# Fitting a helical minibinder to the protease Prp

How can a binder cover a surface where greasy side chains lie among small residues, hydroxyl groups and charges? It has to match the shape without leaving buried polar groups unpartnered. That is the problem posed by this largely helical site on the ribosomal processing cysteine protease Prp from Natranaerobius.

Target sequence: MIQVEVYRKKGKICGFKVEGHADYAREGEDIVCAAISALSLTGVFASEKLCNLSKQITQPEEGLLSLEMPTGLDEQQQQTYEIILETVIIGIYETAKNYPDYINIEDEGGEYSWN

Starting binder, 70 residues: NEYNEEIKKELIEAFRKGIEFLKKEFGEEALEEEEEAFDEKIEEVEKEEDPKEAGIKLPKKLVEIVNKLQ

The predicted pose of the binder on its target:
């Protein structure tokens, strides 16, 4: 089961964390992990280009991935970073719709609906 | 405006990197048709003025591609 935790401050997204024990012997989880990784790379690449950040992704413990808004961003960079995070989270929610048995999303601020 | 176009451009480039990741996972030949379908979607996204609309359309297309790999 892949666990996704969304962080918000005053209703605005400021980060997320992905944890999962990817068992490469289990079909479907490899595809879900690939989707989440591609979406997370979108966030990393976009934040480096648009917010002038040098690699802000935390590559911590085994099976853990996080992307969190850094300190020191000006107002425009913060708004841009929020768009990047929302983009990634929308993709994660869409993946969860298609693979409900493989992903659990914890999002205190409720579901995003840009639909 | 030019800032919104820059955001949209960088989102597109980021999702192209996502396709490259999928090629590494599943092989370049396995994704040939999917990459063409993604490029077709990119043309639609380039017409968007609001980067939030790009932020909706691009991830949905990526997930659709992943679904076809099963």
């Amino acid at each position: 089961m892949i666990q996704v935790e969304v962080y918000r401050k005053k209703g605005k997204i400021c980060g997320f964390k992905v944890e999962g024990h990817a068992d490469y012997a289990r079909e479907g989880e490899d595809i879900v992990c690939a989707a989440i990784s591609a979406l997370s790379l979108t966030g990393v690449f976009a934040s480096e280009k648009l917010c002038n950040l040098s690699k802000q992704i935390t590559q911590p413990e085994e099976g853990l991935l996080s992307l969190e808004m850094p300190t020191g961003l000006d107002e425009q960079q913060q708004q841009t970073y929020e768009i990047i995070l929302e983009t990634v989270i929308i993709g994660i929610y869409e993946t969860a719709k298609n693979y409900p048995d493989y992903i659990n999303i914890e999002d205190e601020g409720g579901e995003y609906s840009w639909n | 405006n030019e800032y919104n176009e820059e955001i949209k451009k960088e989102l597109i480039e980021a999702f192209r990197k996502g396709i490259e990741f999928l090629k590494k996972e599943f092989g370049e030949e396995a994704l040939e048709e999917e990459e063409e379908a993604f490029d077709e979607k990119i043309e639609e996204v380039e017409k968007e003025e609001d980067p939030k609309e790009a932020g909706i359309k691009l991830p949905k297309k990526l997930v659709e591609i992943v679904n076809k790999l099963q």

The binder meets the target mainly through its first and third helices. All structures and effects described here are computed predictions about the interface, not measurements. Each variant is made from and compared with the current lead, the best design so far, and substitutions always refer to the binder.

## The two contact helices

What happens when A14P puts a proline into helix 1 and P59L takes one out of helix 3?

Result: The predicted effect is negative, and the starting design stays. There, binder Ala14 rests against target Thr42, and binder Pro59 against target Thr87 and Gly91. The variant cannot be placed reliably on the target. Proline may disturb the first helix, or leucine may be too bulky for its site.

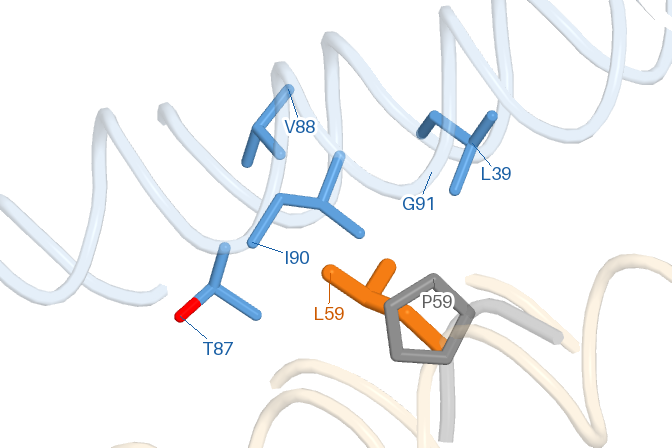
P59L near target Thr87 and Gly91, with the old side chain gray, the new one orange and target residues blue. In every panel, a dashed line is a polar contact in that particular model; only those that persist from model to model count as bonds in the text.

How does the binder fare with E6K, L22F and N67Q?

Result: This set has a negative predicted effect and is dropped. In the current lead, binder Glu6 touches target Leu50, Leu22 meets target Ala34, and Asn67 hydrogen-bonds to target Tyr99. With no trustworthy pose for the variant, contacts cannot identify the cause.

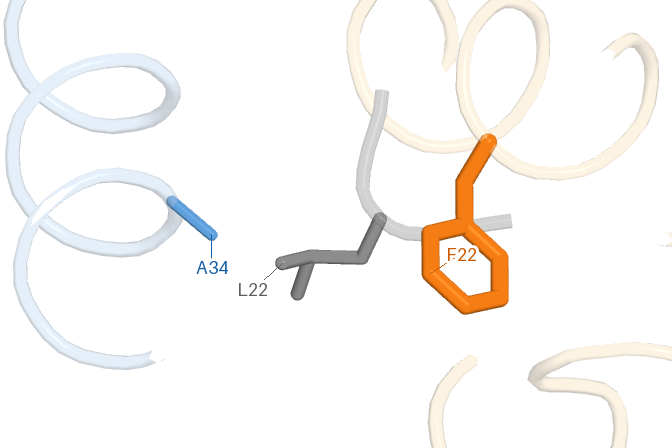
L22F beside target Ala34, with the variant laid onto the earlier design's pose.

What about combining E10H, F15I and K52M?

Result: The effect is predicted to be negative, so none is kept. Binder Glu10 originally lies against target Lys49 and Leu50, Phe15 covers target Leu39, Thr42 and Thr87, and Lys52 grazes target Glu86. Losing an acid beside a lysine might matter, as might a β-branched isoleucine within a helix, but the variant's placement is uncertain.

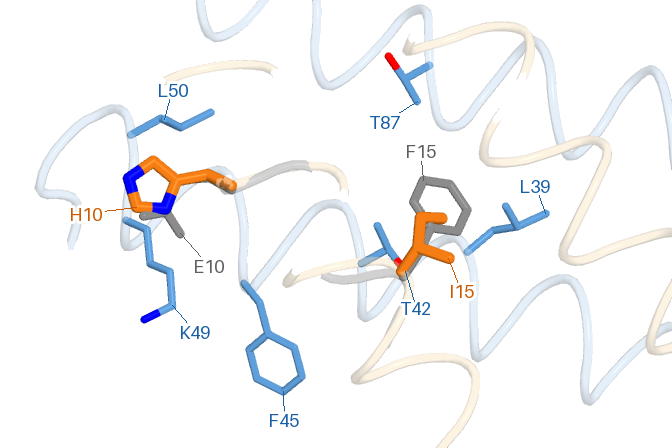
E10H and F15I with target Leu39, Thr42, Lys49, Leu50 and Thr87.

What follows from pairing E6K with K52L?

Result: The predicted effect is positive, and this variant becomes the current lead. Binder Lys6 leans on target Leu50 as the glutamate did, while Leu52 gives up the lysine's faint contact with target Glu86 and finds no consistent partner. Elsewhere, binder Pro59 shifts from target Gly91 toward Ile90. These contacts do not readily explain the gain.

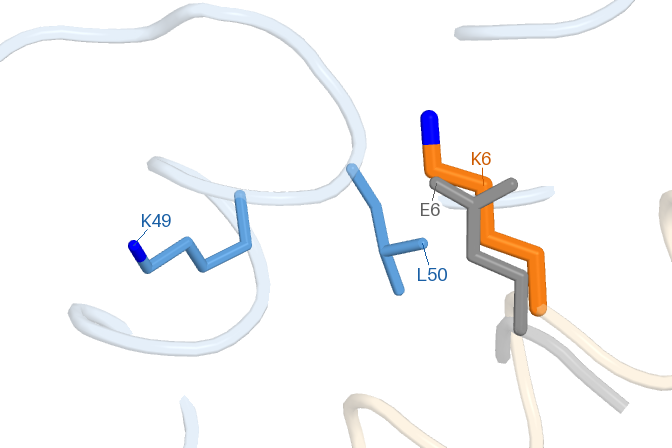
E6K beside target Lys49 and Leu50.

## The central contacts and their flanks

How does the interface respond when F15L and I56V shrink two hydrophobic side chains?

Result: A strongly negative predicted effect leaves the current lead in place. Binder Phe15 had been lying against target Thr42 and Thr87, and Ile56 against target Ile90. Trimming both may leave the centre underfilled, though there is no dependable pose to confirm it.

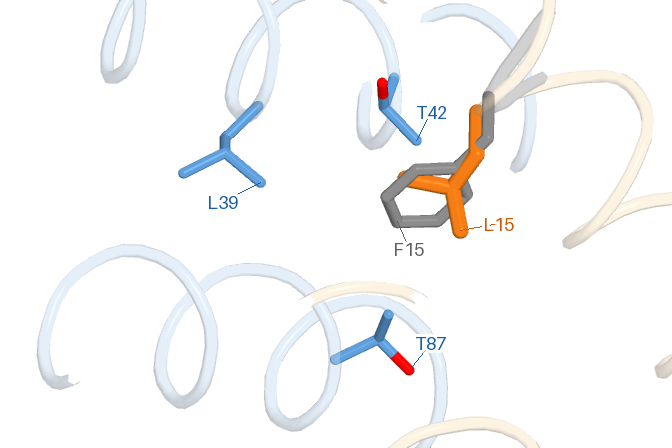
F15L among target Leu39, Thr42 and Thr87.

And if F15L comes with P59A and N67Q?

Result: Here the predicted effect is positive, and all three are carried forward. Binder Leu15 keeps target Thr42 but loses Thr87. Binder Ala59 only brushes target Leu39, Thr87 and Gly91, where proline sat firmly on Thr87 and Ile90. Binder Gln67, one methylene longer than asparagine, adds a hydrogen bond to target Asn98 and reaches Tyr99.

That bond, or alanine's preference for helices, could contribute, but neither is tested alone. Leu15 and Gln67 have each appeared in a rejected variant, so a combination's failure does not condemn every member.

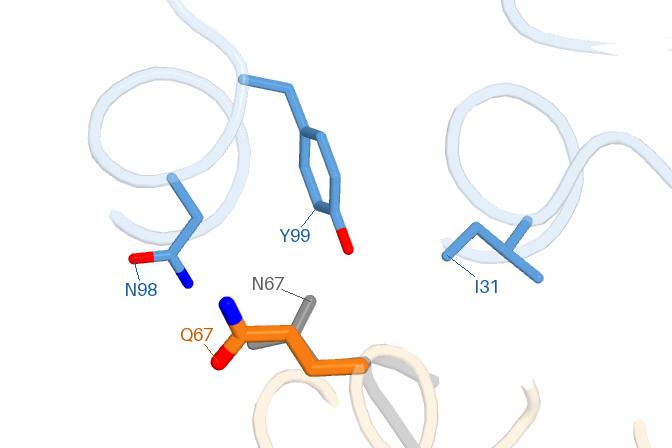
N67Q with target Ile31, Asn98 and Tyr99.

What do two valines, K17V and L52V, bring?

Result: Their predicted effect is strongly negative, and both are discarded. In the current lead, binder Lys17 lies on target Phe45, and Leu52 has settled against target Ile83 and Glu86. The variant has no reliable pose. Valine may be too short for these contacts, and it suits helices less well than either residue it replaces.

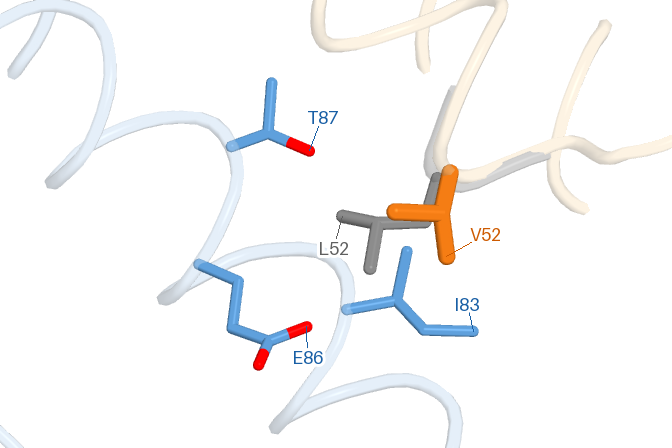
L52V near target Ile83, Glu86 and Thr87.

What if E10I and E13Q remove two negative charges from helix 1?

Result: The pair is rejected, with a large negative predicted effect. Binder Ile10 touches target Ala46, Lys49 and Leu50, whereas glutamate met only Leu50. Binder residue 13 skims target Phe45 either way. Meanwhile, binder Lys6 loses target Leu50, and Val63 loses target Thr95. The acids may complement the nearby target Lys49, a benefit that added hydrophobic contact would not replace.

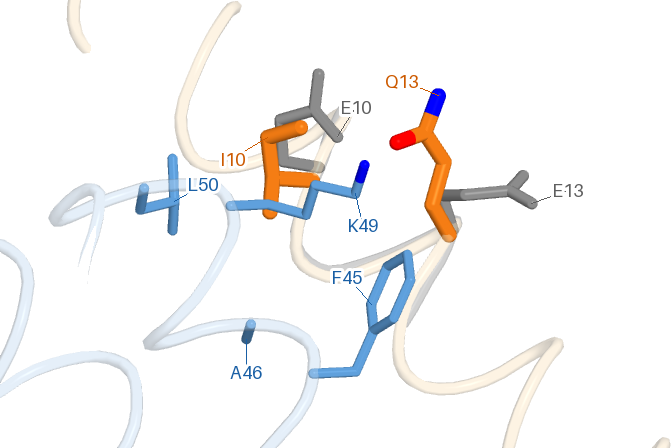
E10I and E13Q with target Phe45, Ala46, Lys49 and Leu50.

## The target backbone and the ends of helix 1

How do Y3E, near the binder's N terminus, and A59S, in helix 3, play out?

Result: The predicted effect is strongly positive, making this the current lead. Binder Glu3 hardly reaches target Gln76 and lacks tyrosine's hydrogen bond to Thr80, which binder Ile7 now touches. Binder Ser59 replaces alanine's glancing contacts with packing against target Thr87 and hydrogen bonds to the backbone of Thr87 and Gly91. A small hydroxyl finding partners in a tight space is a plausible explanation, although the two substitutions are not separated.

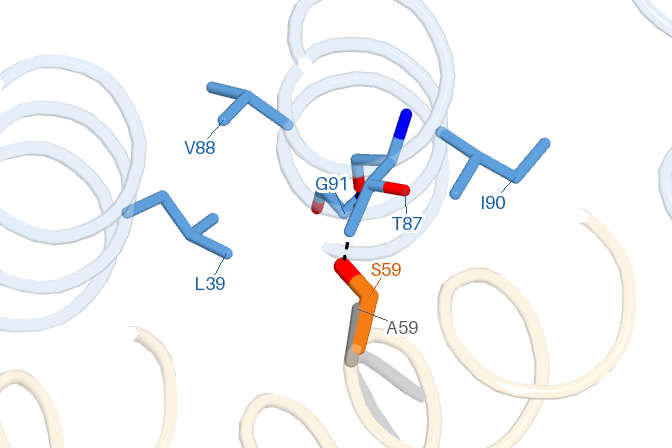
A59S with target Leu39, Thr87, Val88, Ile90 and Gly91.

What happens when E3Y and S59A reverse those changes, alongside L22F?

Result: The effect is predicted to be strongly negative, and the current lead stands. Binder Tyr3 regains target Gln76 and its bond to Thr80. Binder Phe22 adds target Ala35 to leucine's contacts with Ala34 and Ala38. However, binder Ala59 cannot make serine's hydrogen bonds, and Leu62 loses target Leu39. The missing bonds may matter, but so may the added ring.

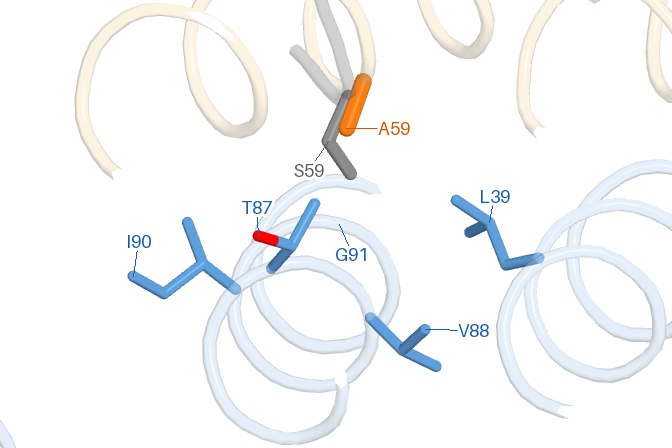
S59A beside target Leu39, Thr87 and Gly91.

Does E3Y together with I56V change the picture?

Result: The predicted effect is neutral, so neither is adopted. Binder Tyr3 again bonds to target Thr80, while Val56 keeps target Ile90 and also touches Trp114. The extra contacts bring no evident net benefit.

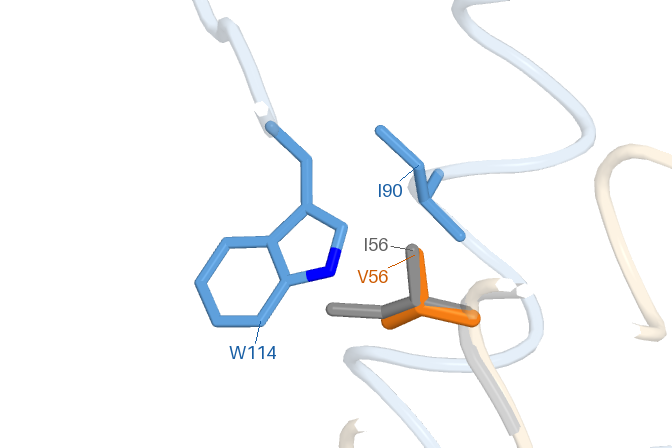
I56V with target Ile90 and Trp114.

## The alanine patch and helix 3

Where do L22F, E33K and I56V take the design?

Result: With an essentially neutral predicted effect, the current lead remains. Binder Phe22 spreads across target Ala34, Ala35 and Ala38, and Val56 holds target Ile90. Binder residue 33, in helix 2, has no lasting target contact with either charge. Possibly offsetting the ring's wider reach, binder Ala14 loses a backbone hydrogen bond to target Thr42, Ser59 its packing against target Thr87, and Leu62 its contact with target Leu39.

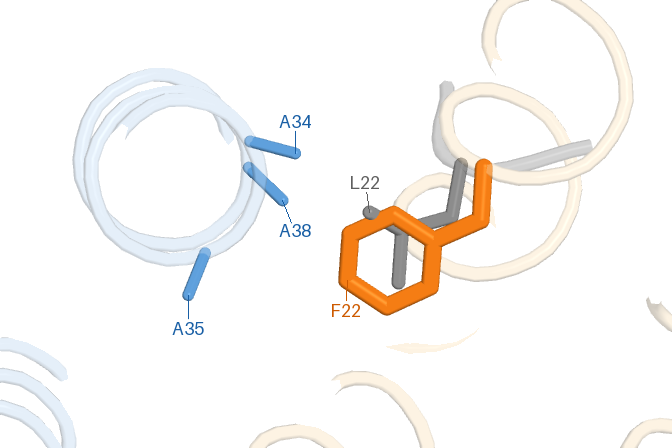
L22F over target Ala34, Ala35 and Ala38.

What do L22F and I56V do by themselves?

Result: Negative is the predicted direction, and the pair is set aside. Binder Phe22 again adds target Ala35, Val56 stays on target Ile90, and Leu62 loses target Leu39. Only E33K separates this variant from the previous one, so the lysine seems to help in that setting, for reasons the contacts do not reveal.

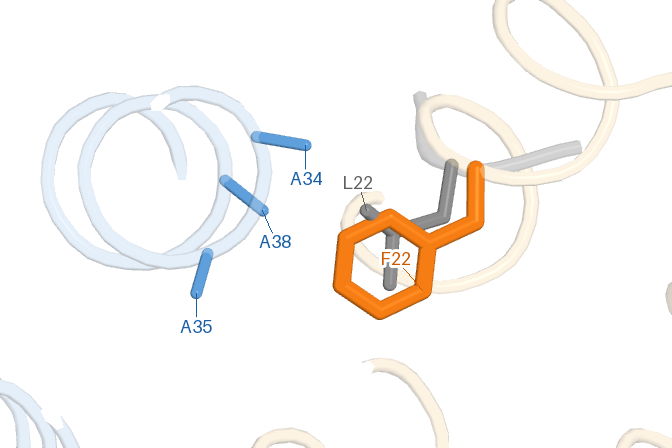
L22F facing target Ala34, Ala35 and Ala38.

Suppose L22F is paired with E3Y instead?

Result: The predicted effect is strongly negative, and neither is retained. Binder Tyr3 recovers target Gln76 and Thr80, and Phe22 covers the three target alanines, so the contacts leave the drop unexplained. Because binder Ser59 is still present, the earlier setback with E3Y, L22F and S59A cannot simply be blamed on losing serine.

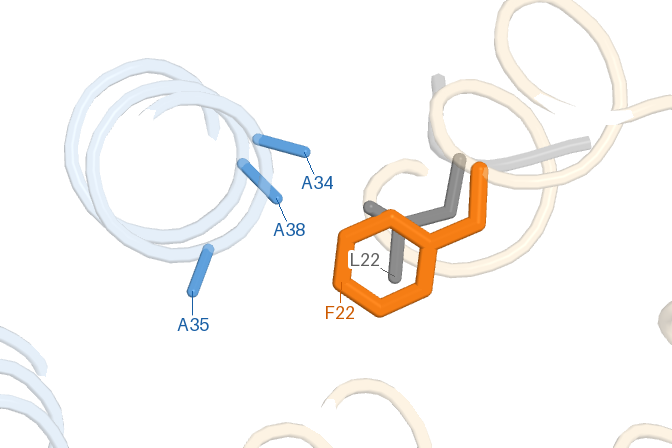
L22F next to target Ala34, Ala35 and Ala38.

How do E3Y, E33K and I56V behave together?

Result: They are neutral in predicted effect, leaving the current lead unchanged. Binder Tyr3 bonds to target Thr80, Val56 maintains the contact with target Ile90, and Lys33 has no regular target partner. E3Y with I56V was already neutral, so E33K offers no general advantage.

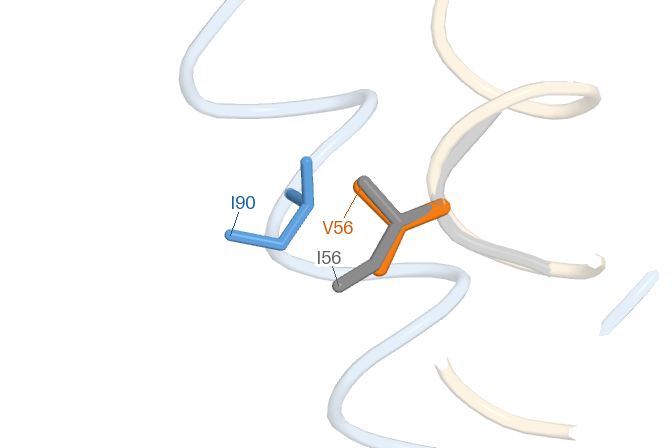
I56V against target Ile90.

What comes of enlarging two small helix 3 residues through G55A and S59L?

Result: A strongly negative effect is predicted, and the variant is rejected. In the current lead, binder Gly55 just grazes target Thr87, while Ser59 bonds to the target backbone. No convincing pose emerges for the variant. Leucine lacks the hydroxyl, and either larger side chain might push the helices apart.

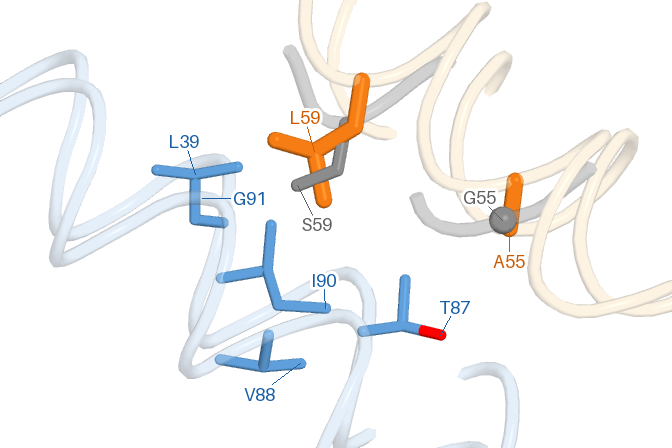
S59L and G55A near target Leu39, Thr87, Ile90 and Gly91.

## The whole interface

The best design overall is the variant that introduced Y3E and A59S. Relative to the start it carries Y3E, E6K, F15L, K52L, P59S and N67Q. Their combined predicted effect is strongly positive, and the interface is modelled with confidence.

Final sequence: NEENEKIKKELIEALRKGIEFLKKEFGEEALEEEEEAFDEKIEEVEKEEDPLEAGIKLSKKLVEIVQKLQ

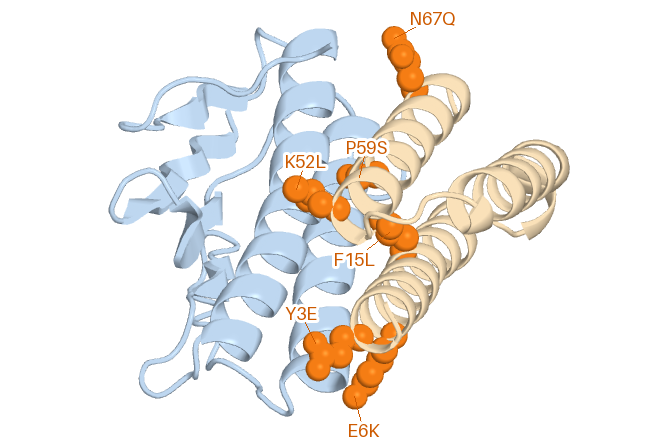
The final complex, with the target pale blue, the binder pale orange and side chains that differ from the start as orange spheres.

The predictions favor a broad hydrophobic face with a few well-placed hydrogen bonds. On helix 1, binder Ile7 and Leu11 cover the target around Ile83, Ile84 and Thr87, while binder Ala14 and Leu15 meet target Thr42. The long side chain of binder Lys17 lies on target Phe45, and binder Phe21, Leu22 and Phe26 surround target Ala34.

On helix 3, they favor aliphatic side chains at binder positions 52, 56, 62, 63 and 66. Among these sit two hydrogen-bonding residues: a small serine at 59 for the backbone of target Thr87 and Gly91, and a glutamine at 67 for target Asn98.

Since substitutions always come in groups, the warnings are tentative. The predictions disfavor binders with leucine at 59, proline at 14, valines at both 17 and 52, or both acids removed from 10 and 13. Phenylalanine at 22 can touch more of the target yet never features in an improvement, so the predictions favor keeping leucine against the alanine patch.